Target, a lipocalin-like domain-containing protein from Salegentibacter: MKLQFSLCFLFLSIGVCAQQTQDLEGTWRWTSPNGEDNFELTLEYIDGSKIRGKHCSVFHNGEKMDCQKRENDYSINLIKIAKNIYDGTIESRYSATSGRIRVQYHPQDVSLSFVLKAYPPGEFYLPDRALLYR

Starting design, a 93-residue minibinder: NEEGESRSEYERYREELKEEYMEQFKKLVKELKKRLKEKKKQAKSKKDEELVEPIEDILKQIMEYFEELYEENNLFLMKAFIRAVRKMAKRLQ

Predicted complex (target, then binder):
Amino acid sequence: MKLQFSLCFLFLSIGVCAQQTQDLEGTWRWTSPNGEDNFELTLEYIDGSKIRGKHCSVFHNGEKMDCQKRENDYSINLIKIAKNIYDGTIESRYSATSGRIRVQYHPQDVSLSFVLKAYPPGEFYLPDRALLYR
Amino acid sequence: NEEGESRSEYERYREELKEEYMEQFKKLVKELKKRLKEKKKQAKSKKDEELVEPIEDILKQIMEYFEELYEENNLFLMKAFIRAVRKMAKRLQ
Repeated sequence: MKLQFSLCFLFLSIGVCAQQTQDLEGTWRWTSPNGEDNFELTLEYIDGSKIRGKHCSVFHNGEKMDCQKRENDYSINLIKIAKNIYDGTIESRYSATSGRIRVQYHPQDVSLSFVLKAYPPGEFYLPDRALLYR
Repeated sequence: NEEGESRSEYERYREELKEEYMEQFKKLVKELKKRLKEKKKQAKSKKDEELVEPIEDILKQIMEYFEELYEENNLFLMKAFIRAVRKMAKRLQ
């Protein structure tokens, strides 16, 4: 009886924890209201608290491209600072300069908010803020 | 099983849409190149030349990226580039 209750509790706890540690995995997309700017994030976990990723911006109806294209390179690094909240950096591939970002996962509507907290000092084409979906 | 069938139907839909996007892109690029060629023949001012050259440069970059997006099945960015080429062609009417 004790063992049976303990196993059920552990099983439920493990299942919930595993899902939360992978919630940001994958590709997230945003388009500006006028349709001229597009932004994509592809995120992968390094471990339970660290995420790396790639971005691609297609801004001004395709006239400006700021994209990480190389297979073995990453433009985004994130560290978990609270539940569903990550802080880190994004490197503009237009100017090779980095800004600081916050990324927050919203489980209610399965969305990802992205905010540039500090701009890259060089030229960049990244959204100041975006709400991304899968 | 039903899950396997749903996934297979979803994948078929995405593949069909990907091929449709490729066909749209090819058609739009052909039209844009035609309009660029005609604008270059009829250029009567520096303003006309300054319109054409940036579009040619951007189109070259778009074509290279579009091939990569096609191989990656990235329908989202493929659609963005189709929209971009369509708008560039309109600027040359």

The site lay across a set of target strands, bearing R29, N38, E40, C56, V58, E63 and M65, and the adjoining loops, bearing N61, G62 and K69. The binder met it with helices 2 and 3 and the loop between them. Nothing here was measured: the complexes were predicted, and each effect on binding was estimated from the computed interface.

The first candidate was K87H, in helix 3, where the binder's lysine rested against target N61. The modelled interface improved greatly. Histidine kept that contact and also lay against target E63, forming a hydrogen bond with it. A compact ring probably presented its donor to the carboxylate better than a flexible lysine could. This design became the baseline.

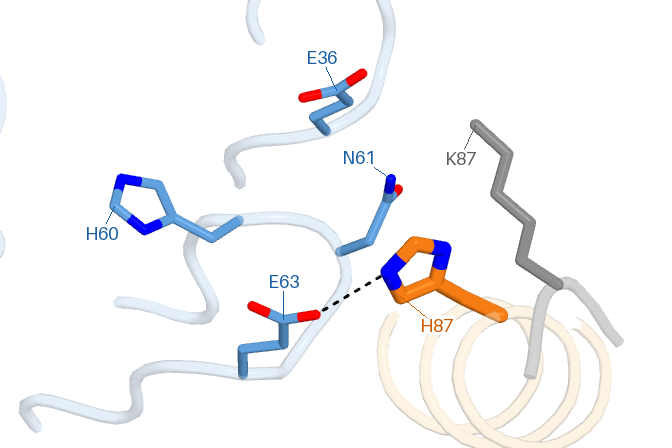
K87H beside target H60, N61 and E63, with the old side chain gray, the new one orange and target residues blue. Only one of the repeated predictions is pictured each time, with dashes for its possible hydrogen bonds; the text counts only contacts that most of the models share.

N74L/R91M replaced the binder's loop asparagine, which hydrogen-bonded to target E40, and a helix 3 arginine, which formed a salt bridge with target E63. The predicted effect was strongly negative, and the binder could no longer be placed reliably. Each mutation took a polar partner away from a target carboxylate and offered only a hydrophobic group in return, so either could have been responsible. Neither was kept.

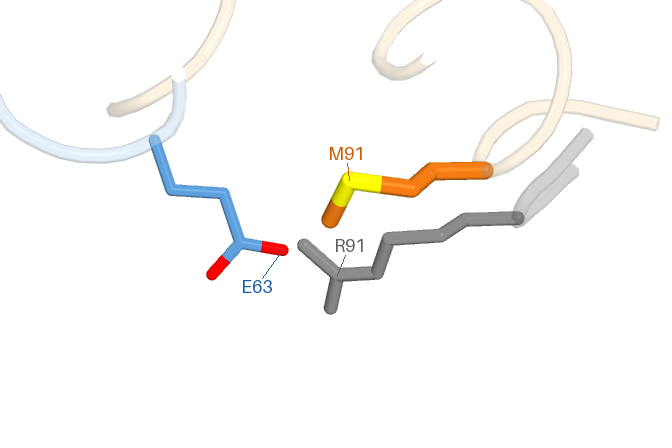
R91M beside target E63.

Next came D48E/Y65V/A80V. In the binder, D48 had no regular target partner, Y65 in helix 2 covered target C56, M65, C67 and K69, and A80 in helix 3 sat against target N38 and V58. The modelled interface deteriorated sharply, and the baseline stood. The binder shifted, none of the new residues held a consistent contact, and binder F76 came away from target N38 and E40. Changing side-chain sizes on both helices at once may have upset their fit, but no single mutation could be blamed.

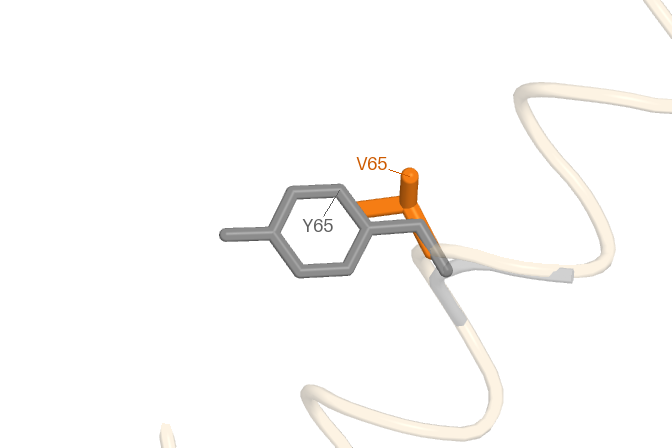
Y65V, with the old binder superposed on the new pose and no target residue near enough to draw.

Y10Q/N74D changed a helix 1 tyrosine with no lasting target contact and the asparagine bonded to target E40. The predicted effect was positive, and both mutations entered the baseline. The contacts did not explain it: binder Q10 remained out of the interface, while D74 put a negative charge near target E40, which would ordinarily be unfavorable.

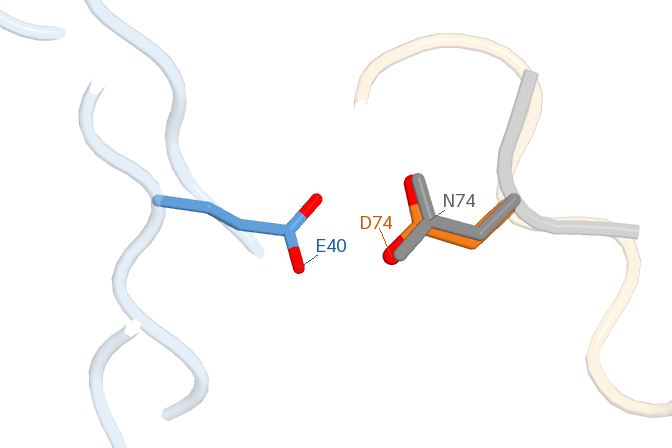
N74D beside target E40.

In E68N/F81D, the binder's helix 2 glutamate had only grazed target K69, whereas its helix 3 phenylalanine lay on target V58 and M65. The modelled interface deteriorated severely, leaving no dependable binding mode, and the pair was dropped. F81D was the likelier cause, since a carboxylate pressed against valine and methionine gives up its water and finds nothing to bond with.

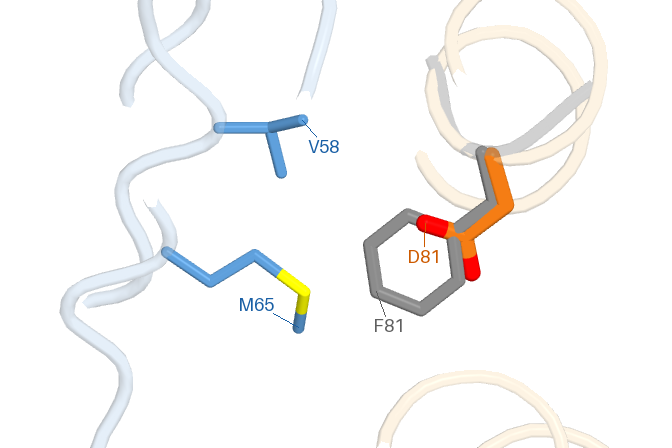
F81D beside target V58 and M65, with the variant superposed on the baseline pose.

F76G/R83K altered two residues of helix 3. Binder F76 spread across target R29, N38 and E40, and R83 just brushed target G35. The predicted effect was heavily negative, with no trustworthy placement, so the baseline was retained. Arginine to lysine is a mild exchange. Glycine, however, removed the entire ring and tends to destabilize a helix, which made it the stronger suspect.

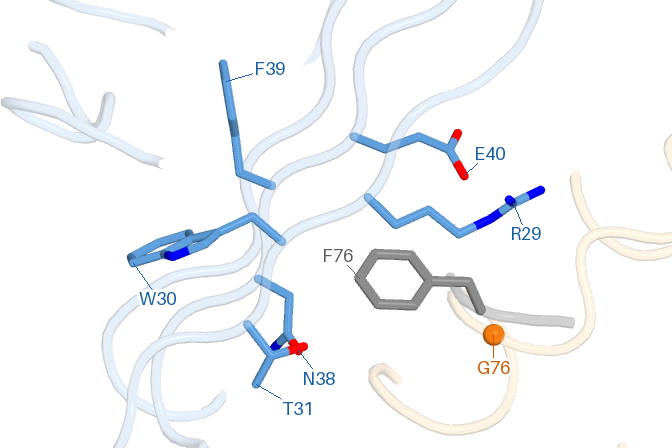
F76G near target R29, N38 and E40, with the variant superposed on the baseline pose.

L77A shortened the neighboring binder leucine, which nestled against target E40 and C56. By itself it made the modelled interface deteriorate drastically, and it was rejected. The prediction no longer settled on a credible complex. Alanine suits a helix well, so the likely cost was the lost nonpolar bulk against the target's cysteine and the stem of its glutamate.

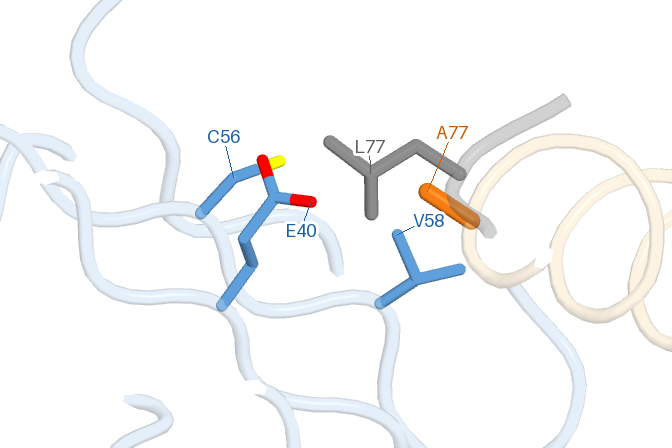
L77A near target E40, C56 and V58, with the variant superposed on the baseline pose.

The following candidate was Y65R/E71K/A80V. Binder Y65 then touched target C67 and K69, binder E71 had no stable partner, and A80 faced target N38 and V58. The modelled interface improved, and all three mutations were carried forward. Binder R65 lay along target Q68, K71 still had no partner, and V80 kept the alanine's contacts with a larger side chain. Binder F81 also reached target C56 and M88 reached target E63, although F76 lost target N38 and A84 lost target G62. Closer filling around helix 3 may have helped, but the credit could not be divided. A80V had also been part of the candidate that shifted, so its company evidently mattered.

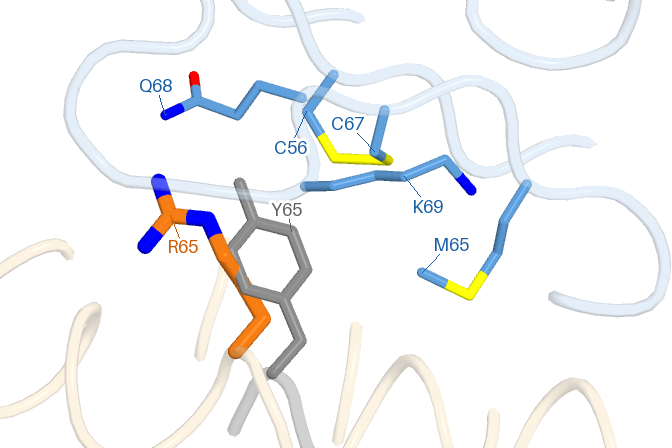
Y65R near target C56, M65, C67, Q68 and K69.

F76W/M88N changed the binder's phenylalanine over target R29 and E40 and its methionine against target E63. The predicted effect was positive, making this the new baseline. The broader tryptophan ring recovered target N38 while keeping the other two, and N88 hydrogen-bonded to the backbone of target G62. Either could have contributed, since an indole offers a wide surface to long polar side chains and a short amide suits an exposed loop backbone. Elsewhere, binder D74 gained a salt bridge with target R29, binder I58 reached target K64, and binder E68 met target E71.

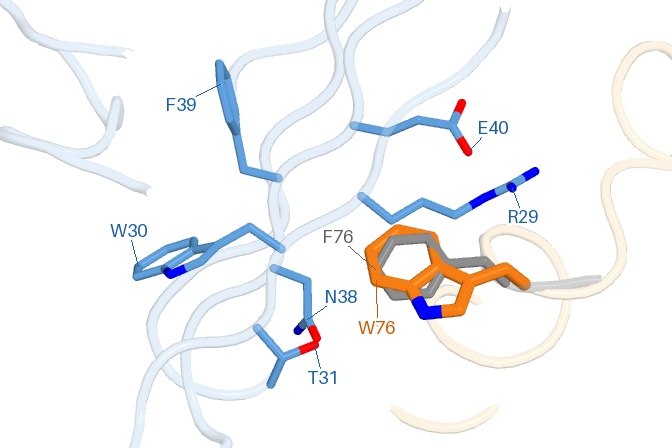
F76W beside target R29, N38 and E40.

I58Q/E68Y/W76I involved all three of those larger contact residues. Binder I58 lay along target E63, K64 and M65, binder E68 bonded to the backbone of target E71, and W76 covered target R29, N38 and E40. The modelled interface deteriorated, and the mutations were discarded. New hydrogen bonds did form, from binder Q58 to the backbone of target G62 and from binder Y68 to target K54 and Q68. But I76 reached only target R29, and binder Q61 lost target M65. The added bonds probably could not repay the missing aromatic surface.

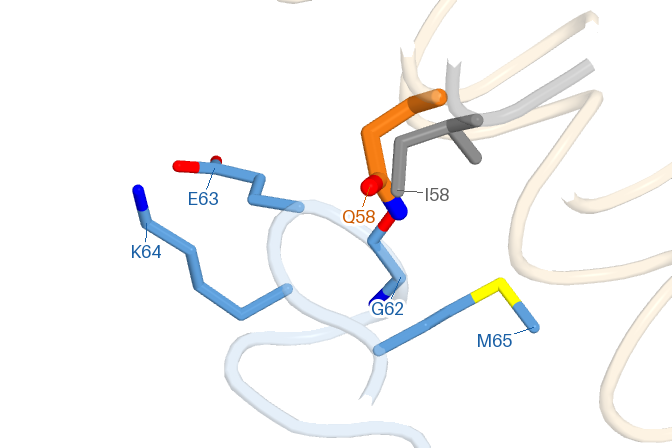
I58Q beside target G62, E63, K64 and M65.

Q61D/R65V replaced two helix 2 residues, which rested on target M65 and Q68 respectively. The predicted effect was essentially neutral, so the baseline stayed. Binder D61 still touched target M65, V65 met target M65 and K69, and binder E72 and D74 formed salt bridges with that lysine. In exchange, binder I62 lost target M65 and binder E68 lost target E71. Helix 2 seemed able to trade one set of contacts for another, and valine at binder position 65 was tolerable in this setting.

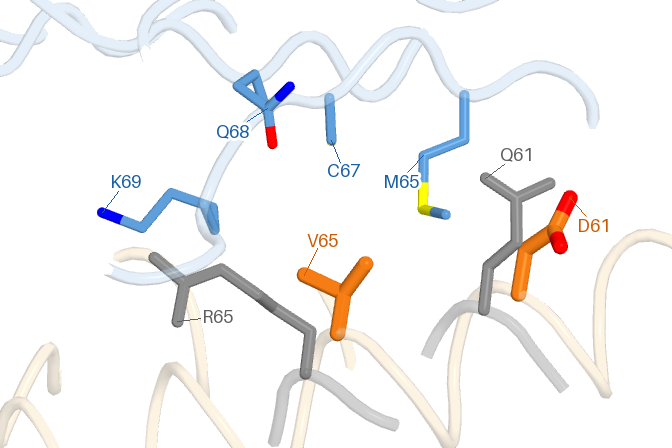
Q61D and R65V near target M65, C67, Q68 and K69.

R65H/D74N/L77K changed the binder's arginine against target Q68, its aspartate between target R29 and E40, and its leucine against target E40 and C56. The modelled interface deteriorated badly, with no convincing pose, and nothing was kept. Asparagine at binder position 74 had been workable earlier and position 65 had accepted varied residues, so suspicion fell mainly on putting a charge in place of the leucine.

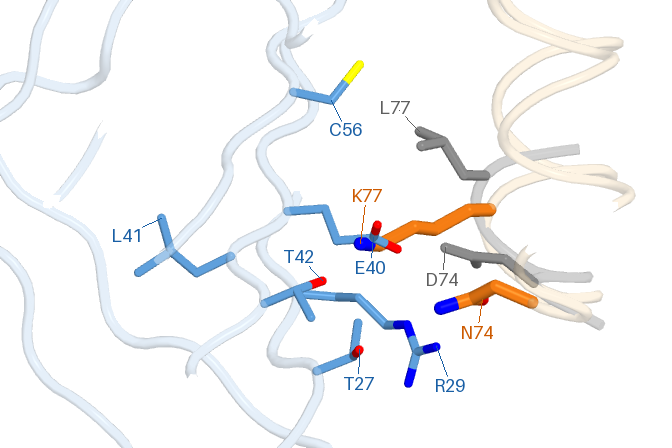
D74N and L77K near target R29, E40 and C56, with the variant superposed on the baseline pose.

E68D shortened the binder glutamate that touched target E71 and bonded to its backbone. The modelled interface was about unchanged, as was the baseline. Aspartate made only glancing contact with target E71, which suggested that this peripheral hydrogen bond was worth little.

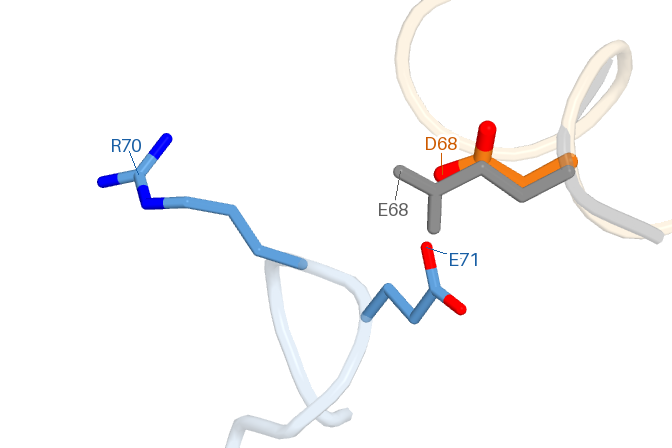
E68D near target R70 and E71.

In Q61Y/R83T, the binder's glutamine had leaned on target M65 and its arginine had skimmed target N61. The predicted effect was negligible, and the pair was not adopted. Binder Y61 kept target M65, added target C67 and bonded to the backbone of target Q68, while T83 stayed marginal. Binder I58, however, lost target K64 and M65, so the ring's gains may have been cancelled nearby.

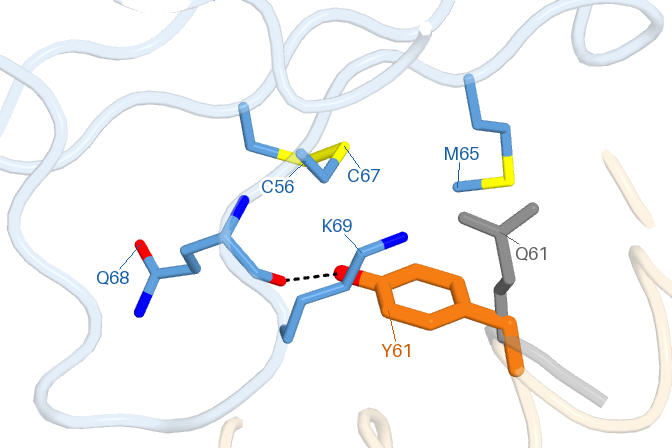
Q61Y near target M65, C67 and Q68.

R83Q/A84L/N88Y fell entirely within helix 3. Binder R83 lightly touched target N61, A84 just reached target V58, N61 and G62, and N88 bonded to the backbone of target G62. The predicted effect was markedly negative, and the baseline held. Binder Q83 bonded to target N38 and the backbone of G35, and L84 pressed on target V58, G62 and M65. Yet the binder had moved, Y88 had no consistent partner, and binder I58 lost its hold on target E63, K64 and M65. Extra bulk facing the target loop may have levered the binder out of position.

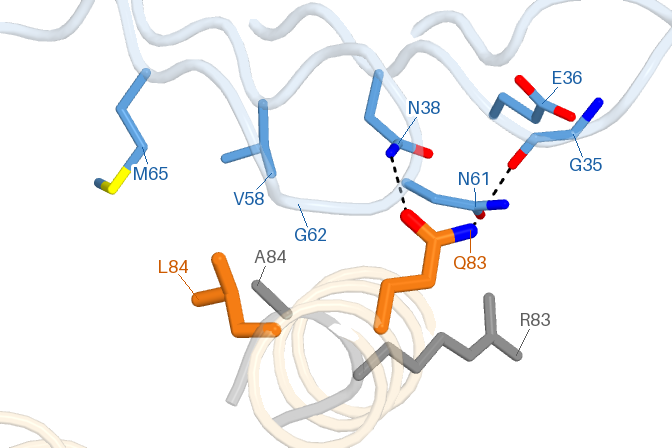
R83Q and A84L near target G35, N38, V58, N61, G62 and M65.

E68Q removed the charge from the binder glutamate beside target E71. The modelled interface neither improved nor deteriorated appreciably, and glutamate was retained. Glutamine kept the contact without the backbone bond, while binder R65 picked up a bond to the backbone of target Q68. As with aspartate, the details at this edge appeared to matter little.

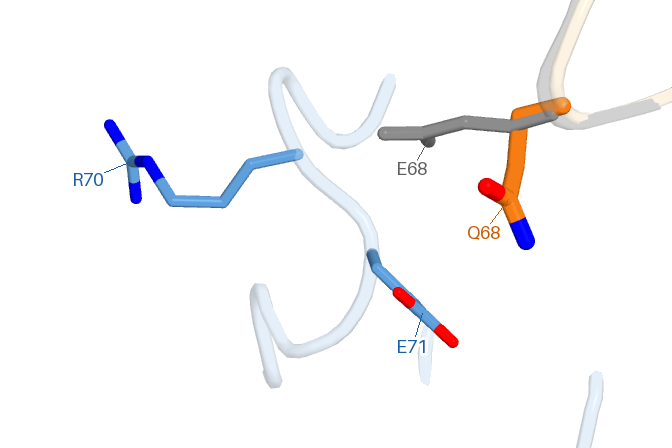
E68Q near target R70 and E71.

I58V/I62V trimmed two helix 2 isoleucines, the first against target E63, K64 and M65 and the second against M65. The predicted effect was close to nil, leaving the baseline in place. Both valines still reached target M65, though binder V58 let go of target E63 and K64. Keeping the methionine covered was apparently enough.

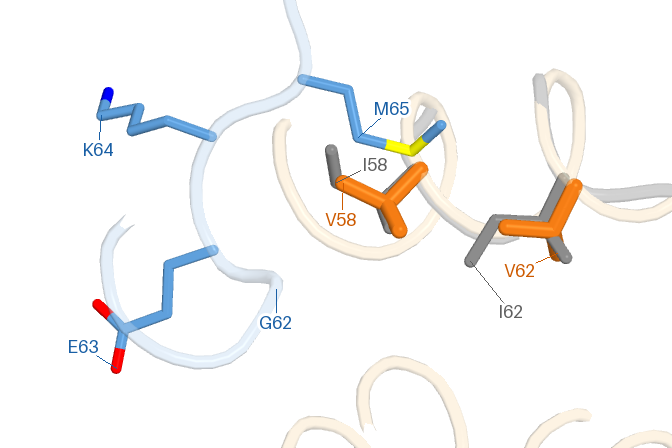
I58V and I62V near target G62, E63, K64 and M65.

I58V/R83K paired the same trim, beside target E63, K64 and M65, with a change to the binder arginine at the fringe of target N61. The modelled interface held level, and neither mutation was taken up. Binder V58 again touched only target M65, and K83 was as marginal as the arginine. This tolerance of R83K strengthened the case that glycine had caused the loss in F76G/R83K.

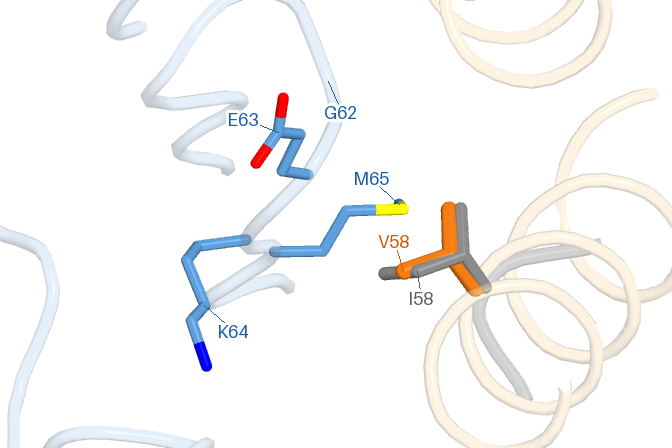
I58V near target G62, E63, K64 and M65.

L77R replaced the binder leucine against target E40 and C56. The predicted effect was strongly negative, no reliable complex emerged, and the leucine stayed. Although arginine might in principle pair with target E40, this position seemed to require a snug nonpolar side chain, consistent with the alanine and lysine results.

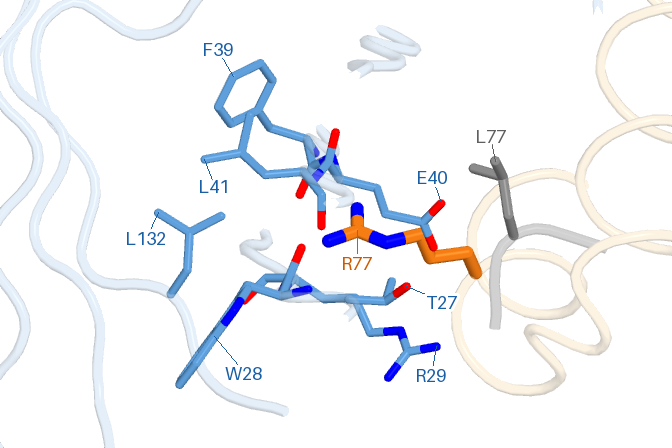
L77R near target R29, F39 and E40, with the variant superposed on the baseline pose.

The best design was therefore the baseline established by F76W/M88N, carrying Y10Q/Y65R/E71K/N74D/F76W/A80V/K87H/M88N. Its modelled interface was much improved over the start and was predicted with confidence.

Its sequence: NEEGESRSEQERYREELKEEYMEQFKKLVKELKKRLKEKKKQAKSKKDEELVEPIEDILKQIMERFEELYKENDLWLMKVFIRAVRHNAKRLQ

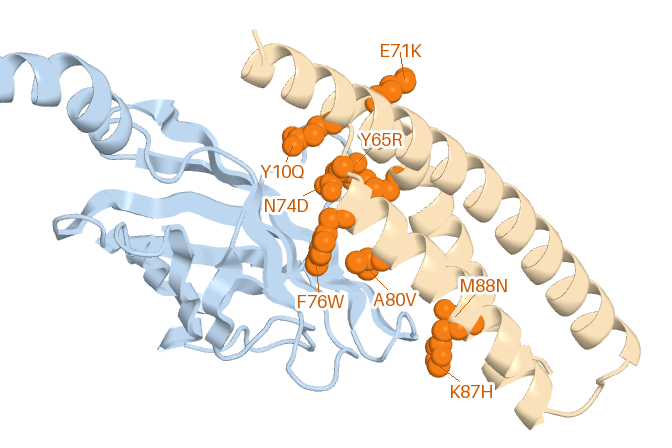
The whole final complex, with the target pale blue, the binder pale orange and side chains that differ from the start as orange spheres.

The predictions favored a binder whose helix 3 laid nonpolar side chains across the target's strands: a broad aromatic at binder position 76 over target R29, N38 and E40, leucine at 77 against target E40 and C56, and phenylalanine at 81 over target C56, V58 and M65, with valine fitting at 80. Around that core they favored polar partners. Histidine at binder position 87, bonded to target E63, was the one gain traced to a single mutation. Beside it, the best design had R91 paired with target E63 and N88 bonded to the backbone of target G62, while its D74 paired with target R29. Helix 2 was more forgiving, with isoleucine or valine at binder positions 58 and 62 covering target M65 and several residues accepted at 61, 65 and 68.

The predictions argued most directly against shrinking or charging binder position 77. Combined mutations also warned against losing the rings at binder positions 76 and 81, adding bulk at 84 and 88 together, or making both 74 and 91 hydrophobic. Extra hydrogen bonds at the rim brought no predicted benefit when they came with a loss of packing.